The target is a nuclear transport factor 2 family protein from Pelagibacterium, or possibly one domain of it.

Target sequence: MDEPERIVTSWCDAITRRDKDAFLGLCHEAVAFYGPEGAGVGHEVVSDWFDAEPMRITIKDMRTDGLTVRLDHHIDWLDANGDVEYEADNAAQIEIRDAKVYSYRRVEEPPHVAEDPVVSP

Starting nanobody, numbered sequentially along the chain: QVQLVESGGGLVQPGGRLRLSCAASGFNFIVYKMQWYRQSPGTERELVAAIRWLFGRIDYGDSVKGRFTISRDNAKTTVYLEMNSLKPEDTATYYCSATHGSTTYWGRGTQVTVSS

In silico complex, binder last:
């Protein structure tokens, strides 16, 4: 597993464990989260997001090109009791800078025909 | 002071379209789940659509799927509801709502009436 993939795995694990200090420590100071309607930038915004959106992330696949990680993942959104209230599959492109998550960009679910050279299982 | 101000309601014929807007202020808009609810007299308030910022979670009520589209503009702190193929049963007061944790704010609502 490359260093970018280890960073993304640790970042997802911090979110799942609800370890806010570990999560922020893996976010670049200029971290940017990109959703369909725009971006949030910086530790204050992602800290507020972390508190507002408790979730469990299960990594389904990672493909790395340099410092860019394509992440296919499953999200369970949690209620105040820790029970799953909603779930979905997502894909994202994550950029690593200075051994930290520099950006997270939600992507459209692409067709797997041309971009998935290894068929699993 | 939190404000949610709905606009864009009105009278429209069946099959018509409307675009509702909800201008928000007084809170950190980007981290809130933004929602549209509706209520007709004698009924319970029902979810129409909800949109979150990150991870792209969008929810629609079963009766509006495929006809309504929720979106948000974070720079204008505004959430929208595009309503197409309107039916008489869509007649209701439409409320904008913002939720973070256990806190929910509500707008005053805008009336949508679909009638021949």
């Amino acid at each position: 597993m490359d260093e970018p993939e280890r960073i993304v795995t640790s970042w997802c694990d911090a979110i799942t464990r609800r370890d806010k200090d570990a999560f922020l420590g893996l976010c670049h100071e200029a971290v940017a989260f990109y959703g369909p309607e725009g971006a949030g930038v910086g530790h204050e915004v992602v800290s507020d997001w972390f508190d507002a959106e408790p979730m469990r992330i299960t990594i389904k696949d990672m493909r790395t090109d340099g410092l860019t990680v394509r992440l296919d993942h499953h999200i369970d959104w949690l209620d105040a009791n820790g029970d799953v209230e909603y779930e979905a599959d997502n894909a994202a492109q994550i950029e690593i800078r200075d051994a930290k998550v520099y950006s997270y960009r939600r992507v459209e679910e692409p067709p797997h025909v041309a971009e998935d050279p290894v068929v699993s299982p | 002071q939190v404000q949610l101000v709905e606009s864009g309601g009105g009278l429209v014929q069946p099959g018509g379209r409307l675009r509702l807007s909800c201008a928000a202020s007084g809170f950190n808009f980007i981290v809130y789940k933004m929602q549209w609810y509706r209520q007709s007299p004698g009924t319970e308030r029902e979810l129409v659509a909800a949109i979150r910022w990150l991870f792209g979670r969008i929810d629609y009520g079963d009766s509006v799927k495929g006809r309504f589209t929720i979106s948000r503009d974070n720079a204008k702190t505004t959430v929208y509801l595009e309503m197409n193929s309107l039916k008489p049963e869509d007649t209701a007061t439409y409320y904008c709502s913002a939720t973070h944790g256990s806190t929910t704010y509500w707008g005053r609502g805008t009336q949508v009436t679909v009638s021949s």

Every structure here, and every verdict on whether binding rises, falls or holds, is computed rather than measured.

## Variant 1: R52K/F55M/G56A

Is predicted binding diminished by R52K/F55M/G56A, all in the binder's CDR2? Yes, it is. Neither this variant nor the starting design docks convincingly, so contacts cannot explain the drop. The starting design remains the template, the best design so far.

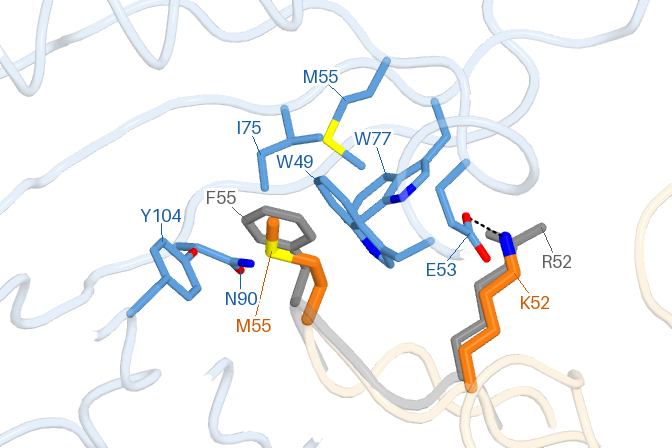
Binder mutations F55M and R52K near target W49, E53 and W77, with old side chains gray, new ones orange and target residues blue. Here and below, any dashes link polar atoms that lie close in one sampled model; the discussion ignores those that don't recur across predictions.

## Variant 2: K33R

Would K33R, in CDR1, loosen the modelled grip on the target? No, it tightens it. A credible pose appears, with binder R33 forming a salt bridge to E85 on a target strand. Lysine is also positive, but arginine's longer reach and broad guanidinium group may suit this carboxylate better. K33R joins the template.

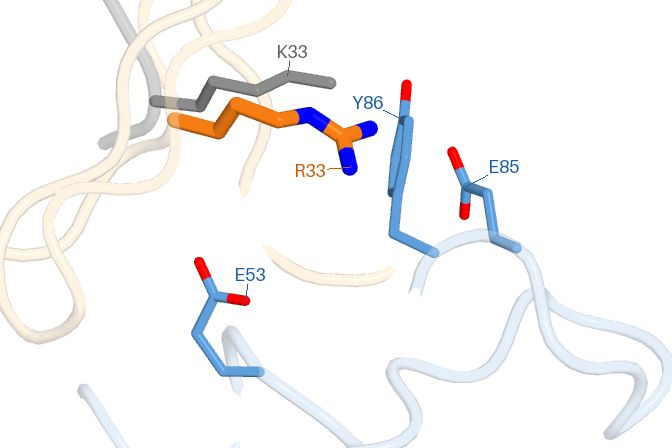
K33R with target E53, E85 and Y86.

## Variant 3: H100N

Could H100N, in CDR3, boost affinity? No, predicted binding falls. Binder H100 hydrogen-bonds to target D48, including its backbone, and rests against the helical residues D48, D51 and A52. Asparagine loses those bonds and only grazes D51 and A52, probably because it is too small to replace the ring. H100 stays.

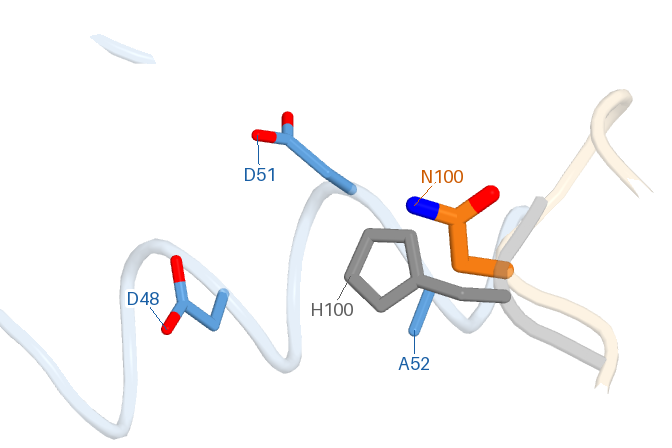
H100N with target D48, D51 and A52.

## Variant 4: G101E

Is computed binding diminished by G101E, in CDR3? Yes, sharply. Binder G101 makes a backbone-to-backbone hydrogen bond with target A52, whereas the variant has no reliable pose. Such a close approach may leave no room for a side chain, especially an acidic one near target D51. The glycine is kept.

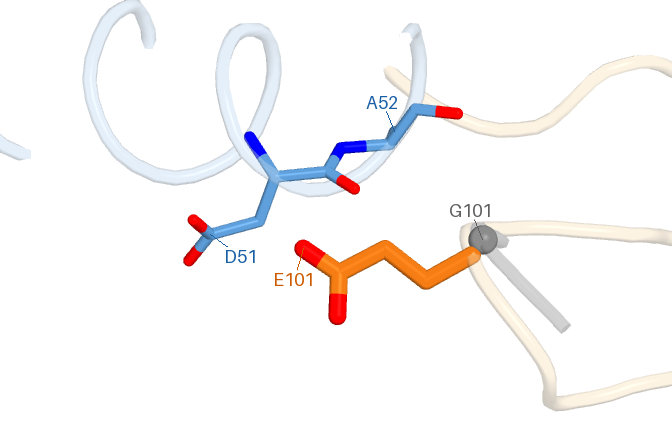
G101E laid onto the template's pose, with target D51 and A52.

## Variant 5: N28Y

If the N28Y variant were made, would it lose grip? Yes, a large loss is predicted. In CDR1, binder N28 hydrogen-bonds to target D48, but with tyrosine no clear pose emerges. The ring may be too bulky beside the target helix. The template is unchanged.

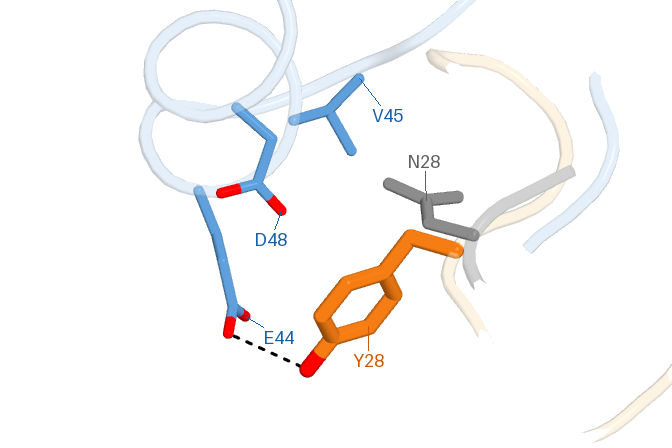
N28Y with target E44, V45 and D48.

## Variant 6: L54I

Could L54I, in CDR2, strengthen binding? Yes, it is predicted to. Binder L54 nestles against the target aromatics F33, W49 and Y104. Isoleucine keeps these contacts, adds target Y34 and makes a backbone hydrogen bond to target R106, though binder F55 loses touch with target N90. The shifted branch may fit better in this setting. L54I is carried forward.

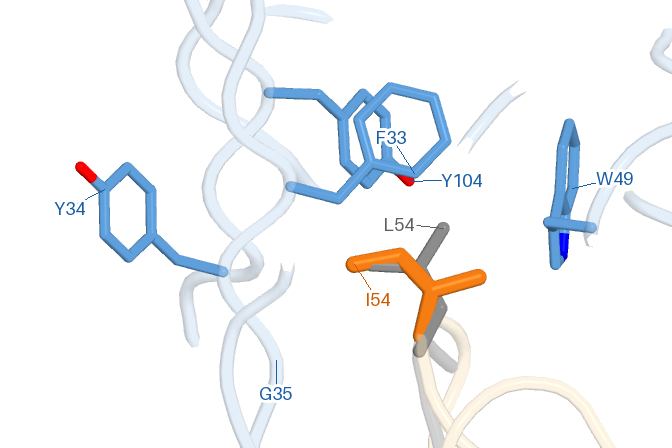
L54I with target F33, Y34, W49 and Y104.

## Variant 7: R33W/I54Q/D59W

Is predicted binding diminished by R33W/I54Q/D59W, spanning CDR1 and CDR2? Yes, greatly, and the pose becomes uncertain. The mutations remove the charge paired with target E85, put a polar amide where isoleucine meets the target aromatics, and replace an aspartate lying against target Y86. Their effects cannot be separated, and none is kept.

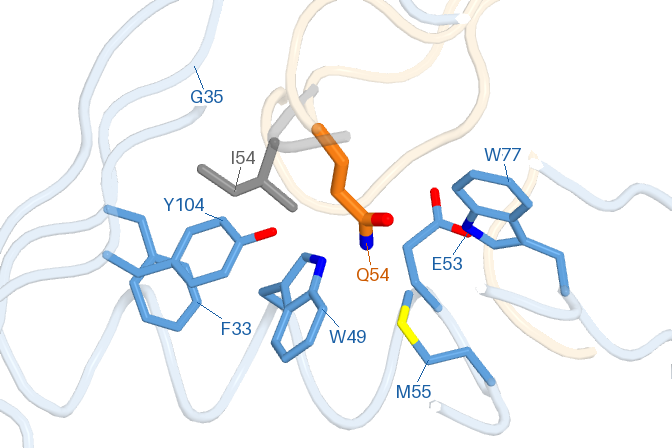
I54Q laid onto the template's pose, with target F33, W49 and Y104.

## Variant 8: G56R

Would G56R, in CDR2, loosen the grip? Yes, the modelled grip is far weaker, with no dependable pose. Binder G56 only brushes target R106. Arginine might crowd and repel that residue, or the loop may need glycine's flexibility. G56 stays.

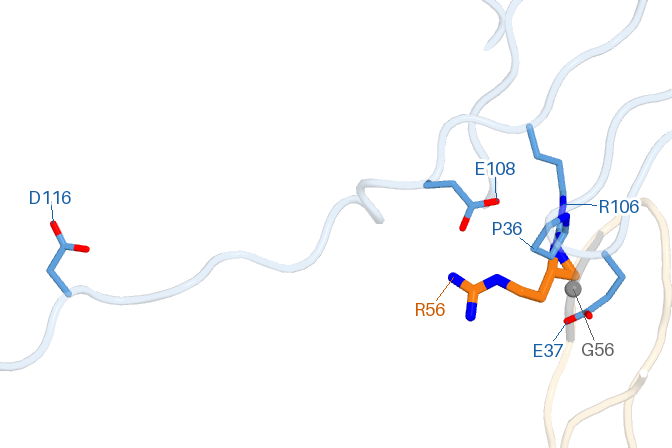
G56R with target P36, E37 and R106.

## Variant 9: A50M/I54F/H100Q

Could A50M/I54F/H100Q, spanning CDR2 and CDR3, raise affinity? No, predicted binding drops steeply and docking becomes unreliable. In the template, binder A50 skims target Y86, binder I54 lies among the target aromatics and binder H100 bonds to target D48. Added bulk or the missing histidine could be responsible. The template stands.

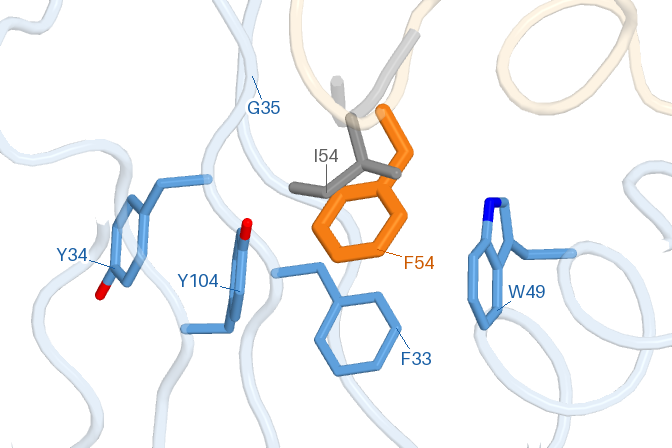
I54F with target F33, Y34, W49 and Y104.

## Variant 10: F55S

Is computed binding diminished by F55S, in CDR2? Yes, severely. Binder F55 sits among target W49, M55, I75, W77 and Y104, with a backbone hydrogen bond to target R106. Serine yields no convincing pose, presumably because a small polar group cannot fill this hydrophobic pocket. F55 is retained.

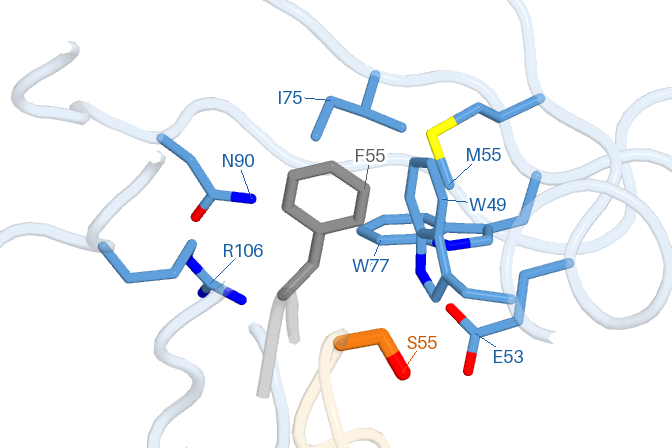
F55S with target W49, M55, I75 and W77.

## Variant 11: R57W

If the R57W variant were made, would it lose grip? No, its predicted grip stays about the same. In CDR2, binder R57 leans on target A88, and tryptophan extends that contact to target W77 and Y86. The contacts do not explain why the wider footprint brings no gain. The template keeps R57.

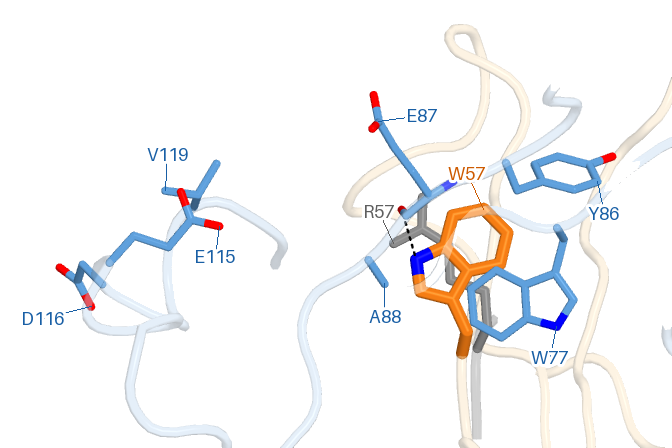
R57W with target W77, Y86 and A88.

## Variant 12: R52G/W53F/I54L

Could R52G/W53F/I54L, all in CDR2, boost predicted binding? No, computed binding falls a long way, and no clear pose remains. Binder R52 forms a salt bridge with target E53 and touches target W77. Binder W53 spreads over target F33, E37 to G40, V45 and W49, and hydrogen-bonds to the backbone of target G38. Glycine has no charge and phenylalanine lacks the indole NH. Leucine has already docked well at binder position 54, so the other mutations are likelier causes. None is adopted.

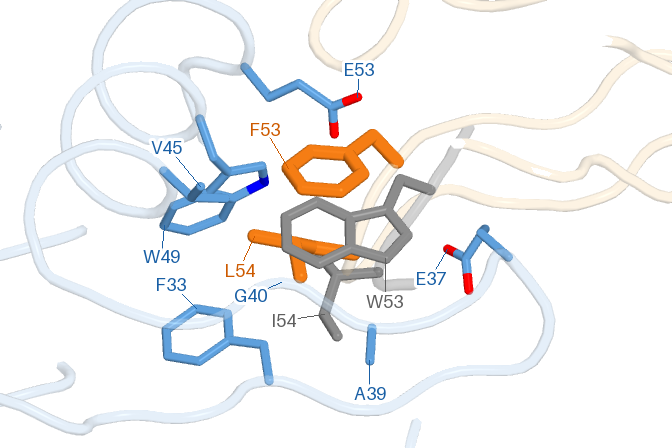
W53F and I54L with target F33, A39, G40 and W49.

## Variant 13: D59Y

Is predicted binding diminished by D59Y, in CDR2? No, it is enhanced. Binder D59 touches target Y86, whereas tyrosine lies against the target loop residues E115, D116 and P117. Binder R57 also gains contact with target E115. A neutral ring plausibly suits this acidic stretch better than another carboxylate, and it can rest on the proline. D59Y enters the template.

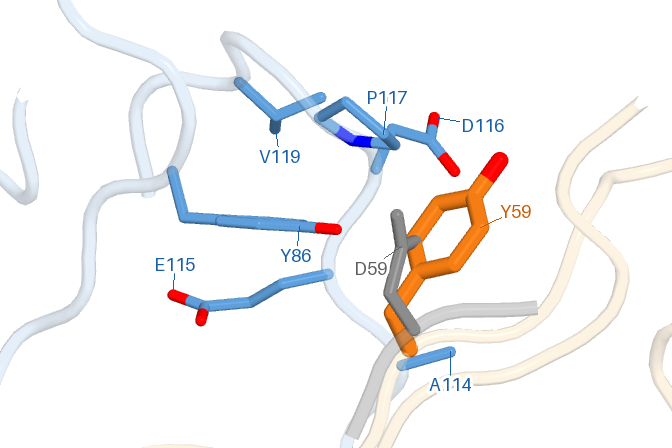
D59Y with target Y86, E115, D116 and P117.

## Variant 14: I54G

Would I54G loosen the grip? Yes, a much weaker hold is computed, with no trustworthy pose. Binder I54 contacts target F33, Y34, W49 and Y104. Glycine probably leaves a gap among these rings and may make CDR2 too flexible. The template keeps isoleucine.

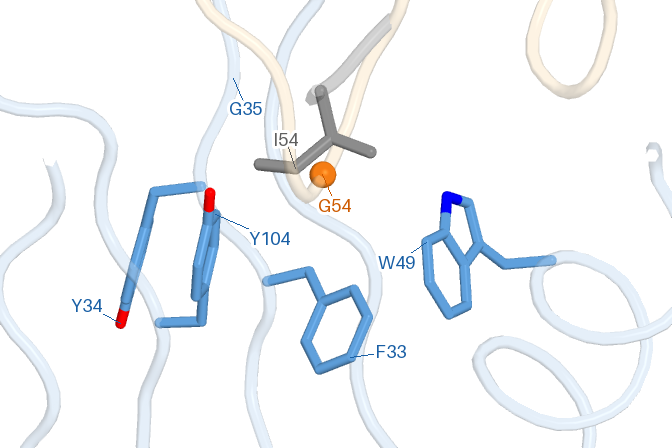
I54G with target F33, Y34, W49 and Y104.

## Variant 15: F55S

Could F55S boost binding now that the template carries Y59? No, predicted binding again plunges and the pose is lost. Here binder F55 also reaches target W11 and H73, and its backbone bonds to target N90 instead of R106. The repeated loss suggests that filling this pocket matters in both settings. F55 stays.

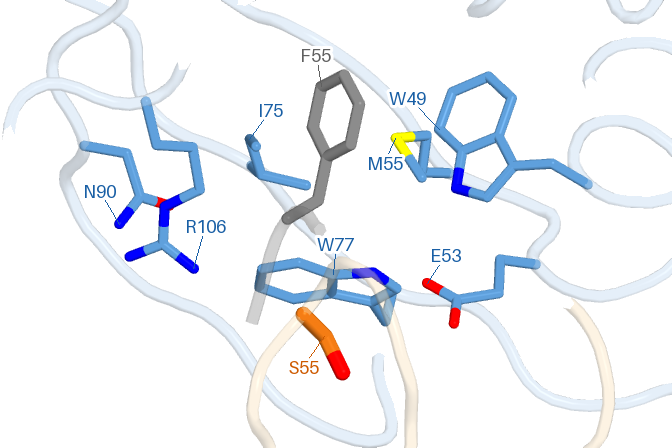
F55S with target W49, M55, I75, W77 and N90.

## Variant 16: N28T/I54L/R57W

Is computed binding diminished by N28T/I54L/R57W, spanning CDR1 and CDR2? No, it improves. Binder T28 merely brushes target D48, giving up asparagine's hydrogen bond. Binder L54 keeps target F33, W49 and Y104 but loses Y34. Binder W57 covers target W77, Y86 and A114, replacing arginine's contact with target A88, salt bridge to E115 and hydrogen bond to the D89 backbone.

Elsewhere, binder W53 trades target V45 for G35, binder R52 leaves target Y86, and binder F55 loses its bond to target N90. No single mutation can take the credit. On earlier templates R57W was neutral and isoleucine outperformed leucine, so context may matter. All three are carried forward.

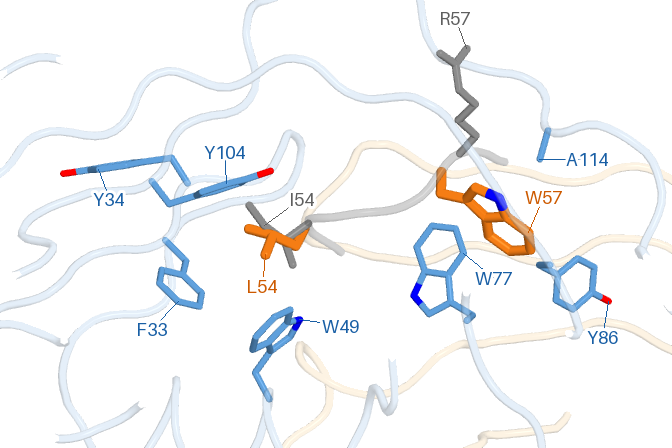
R57W and I54L with target F33, W49, W77, Y86, Y104 and A114.

## What the predictions favor

The best design is variant 16, which differs from the start by N28T/K33R/R57W/D59Y. Its modelled interface is confident, and it is predicted to bind far better than the starting nanobody.

Final sequence: QVQLVESGGGLVQPGGRLRLSCAASGFTFIVYRMQWYRQSPGTERELVAAIRWLFGWIYYGDSVKGRFTISRDNAKTTVYLEMNSLKPEDTATYYCSATHGSTTYWGRGTQVTVSS

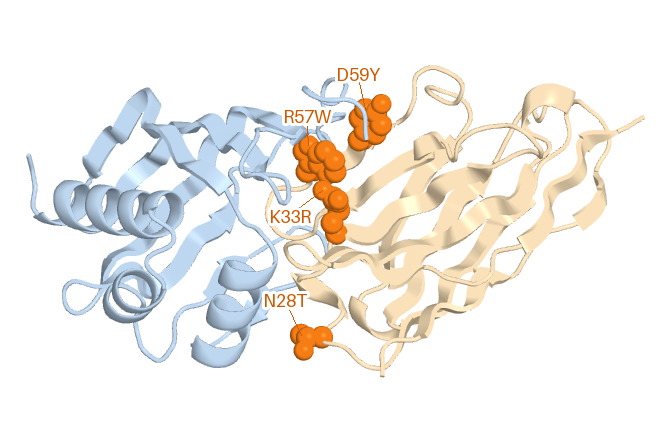
The final complex, with the target pale blue, the binder pale orange and side chains that differ from the start as orange spheres.

The predictions favor a hydrophobic CDR2 set into the target's aromatic pocket around F33, W49, W77 and Y104. That means a large ring at binder position 55 and leucine or isoleucine at 54. Binder W53 adds broad contact, though it is never changed alone. Binder Y59 suits the target's E115 to P117 loop, while position 57 accepts arginine or tryptophan.

Around this core, the target's acidic residues are met by binder R33 at target E85, binder R52 at target E53 and binder H100 at target D48. Of these, the choices at 33 and 100 are supported by single mutations.

The predictions argue against shrinking binder residues 54 or 55, replacing histidine 100 with asparagine, or putting a bulky ring at 28, where asparagine or threonine fits. They also favor keeping glycine at binder positions 56 and 101, where the long, charged replacements tried are very costly.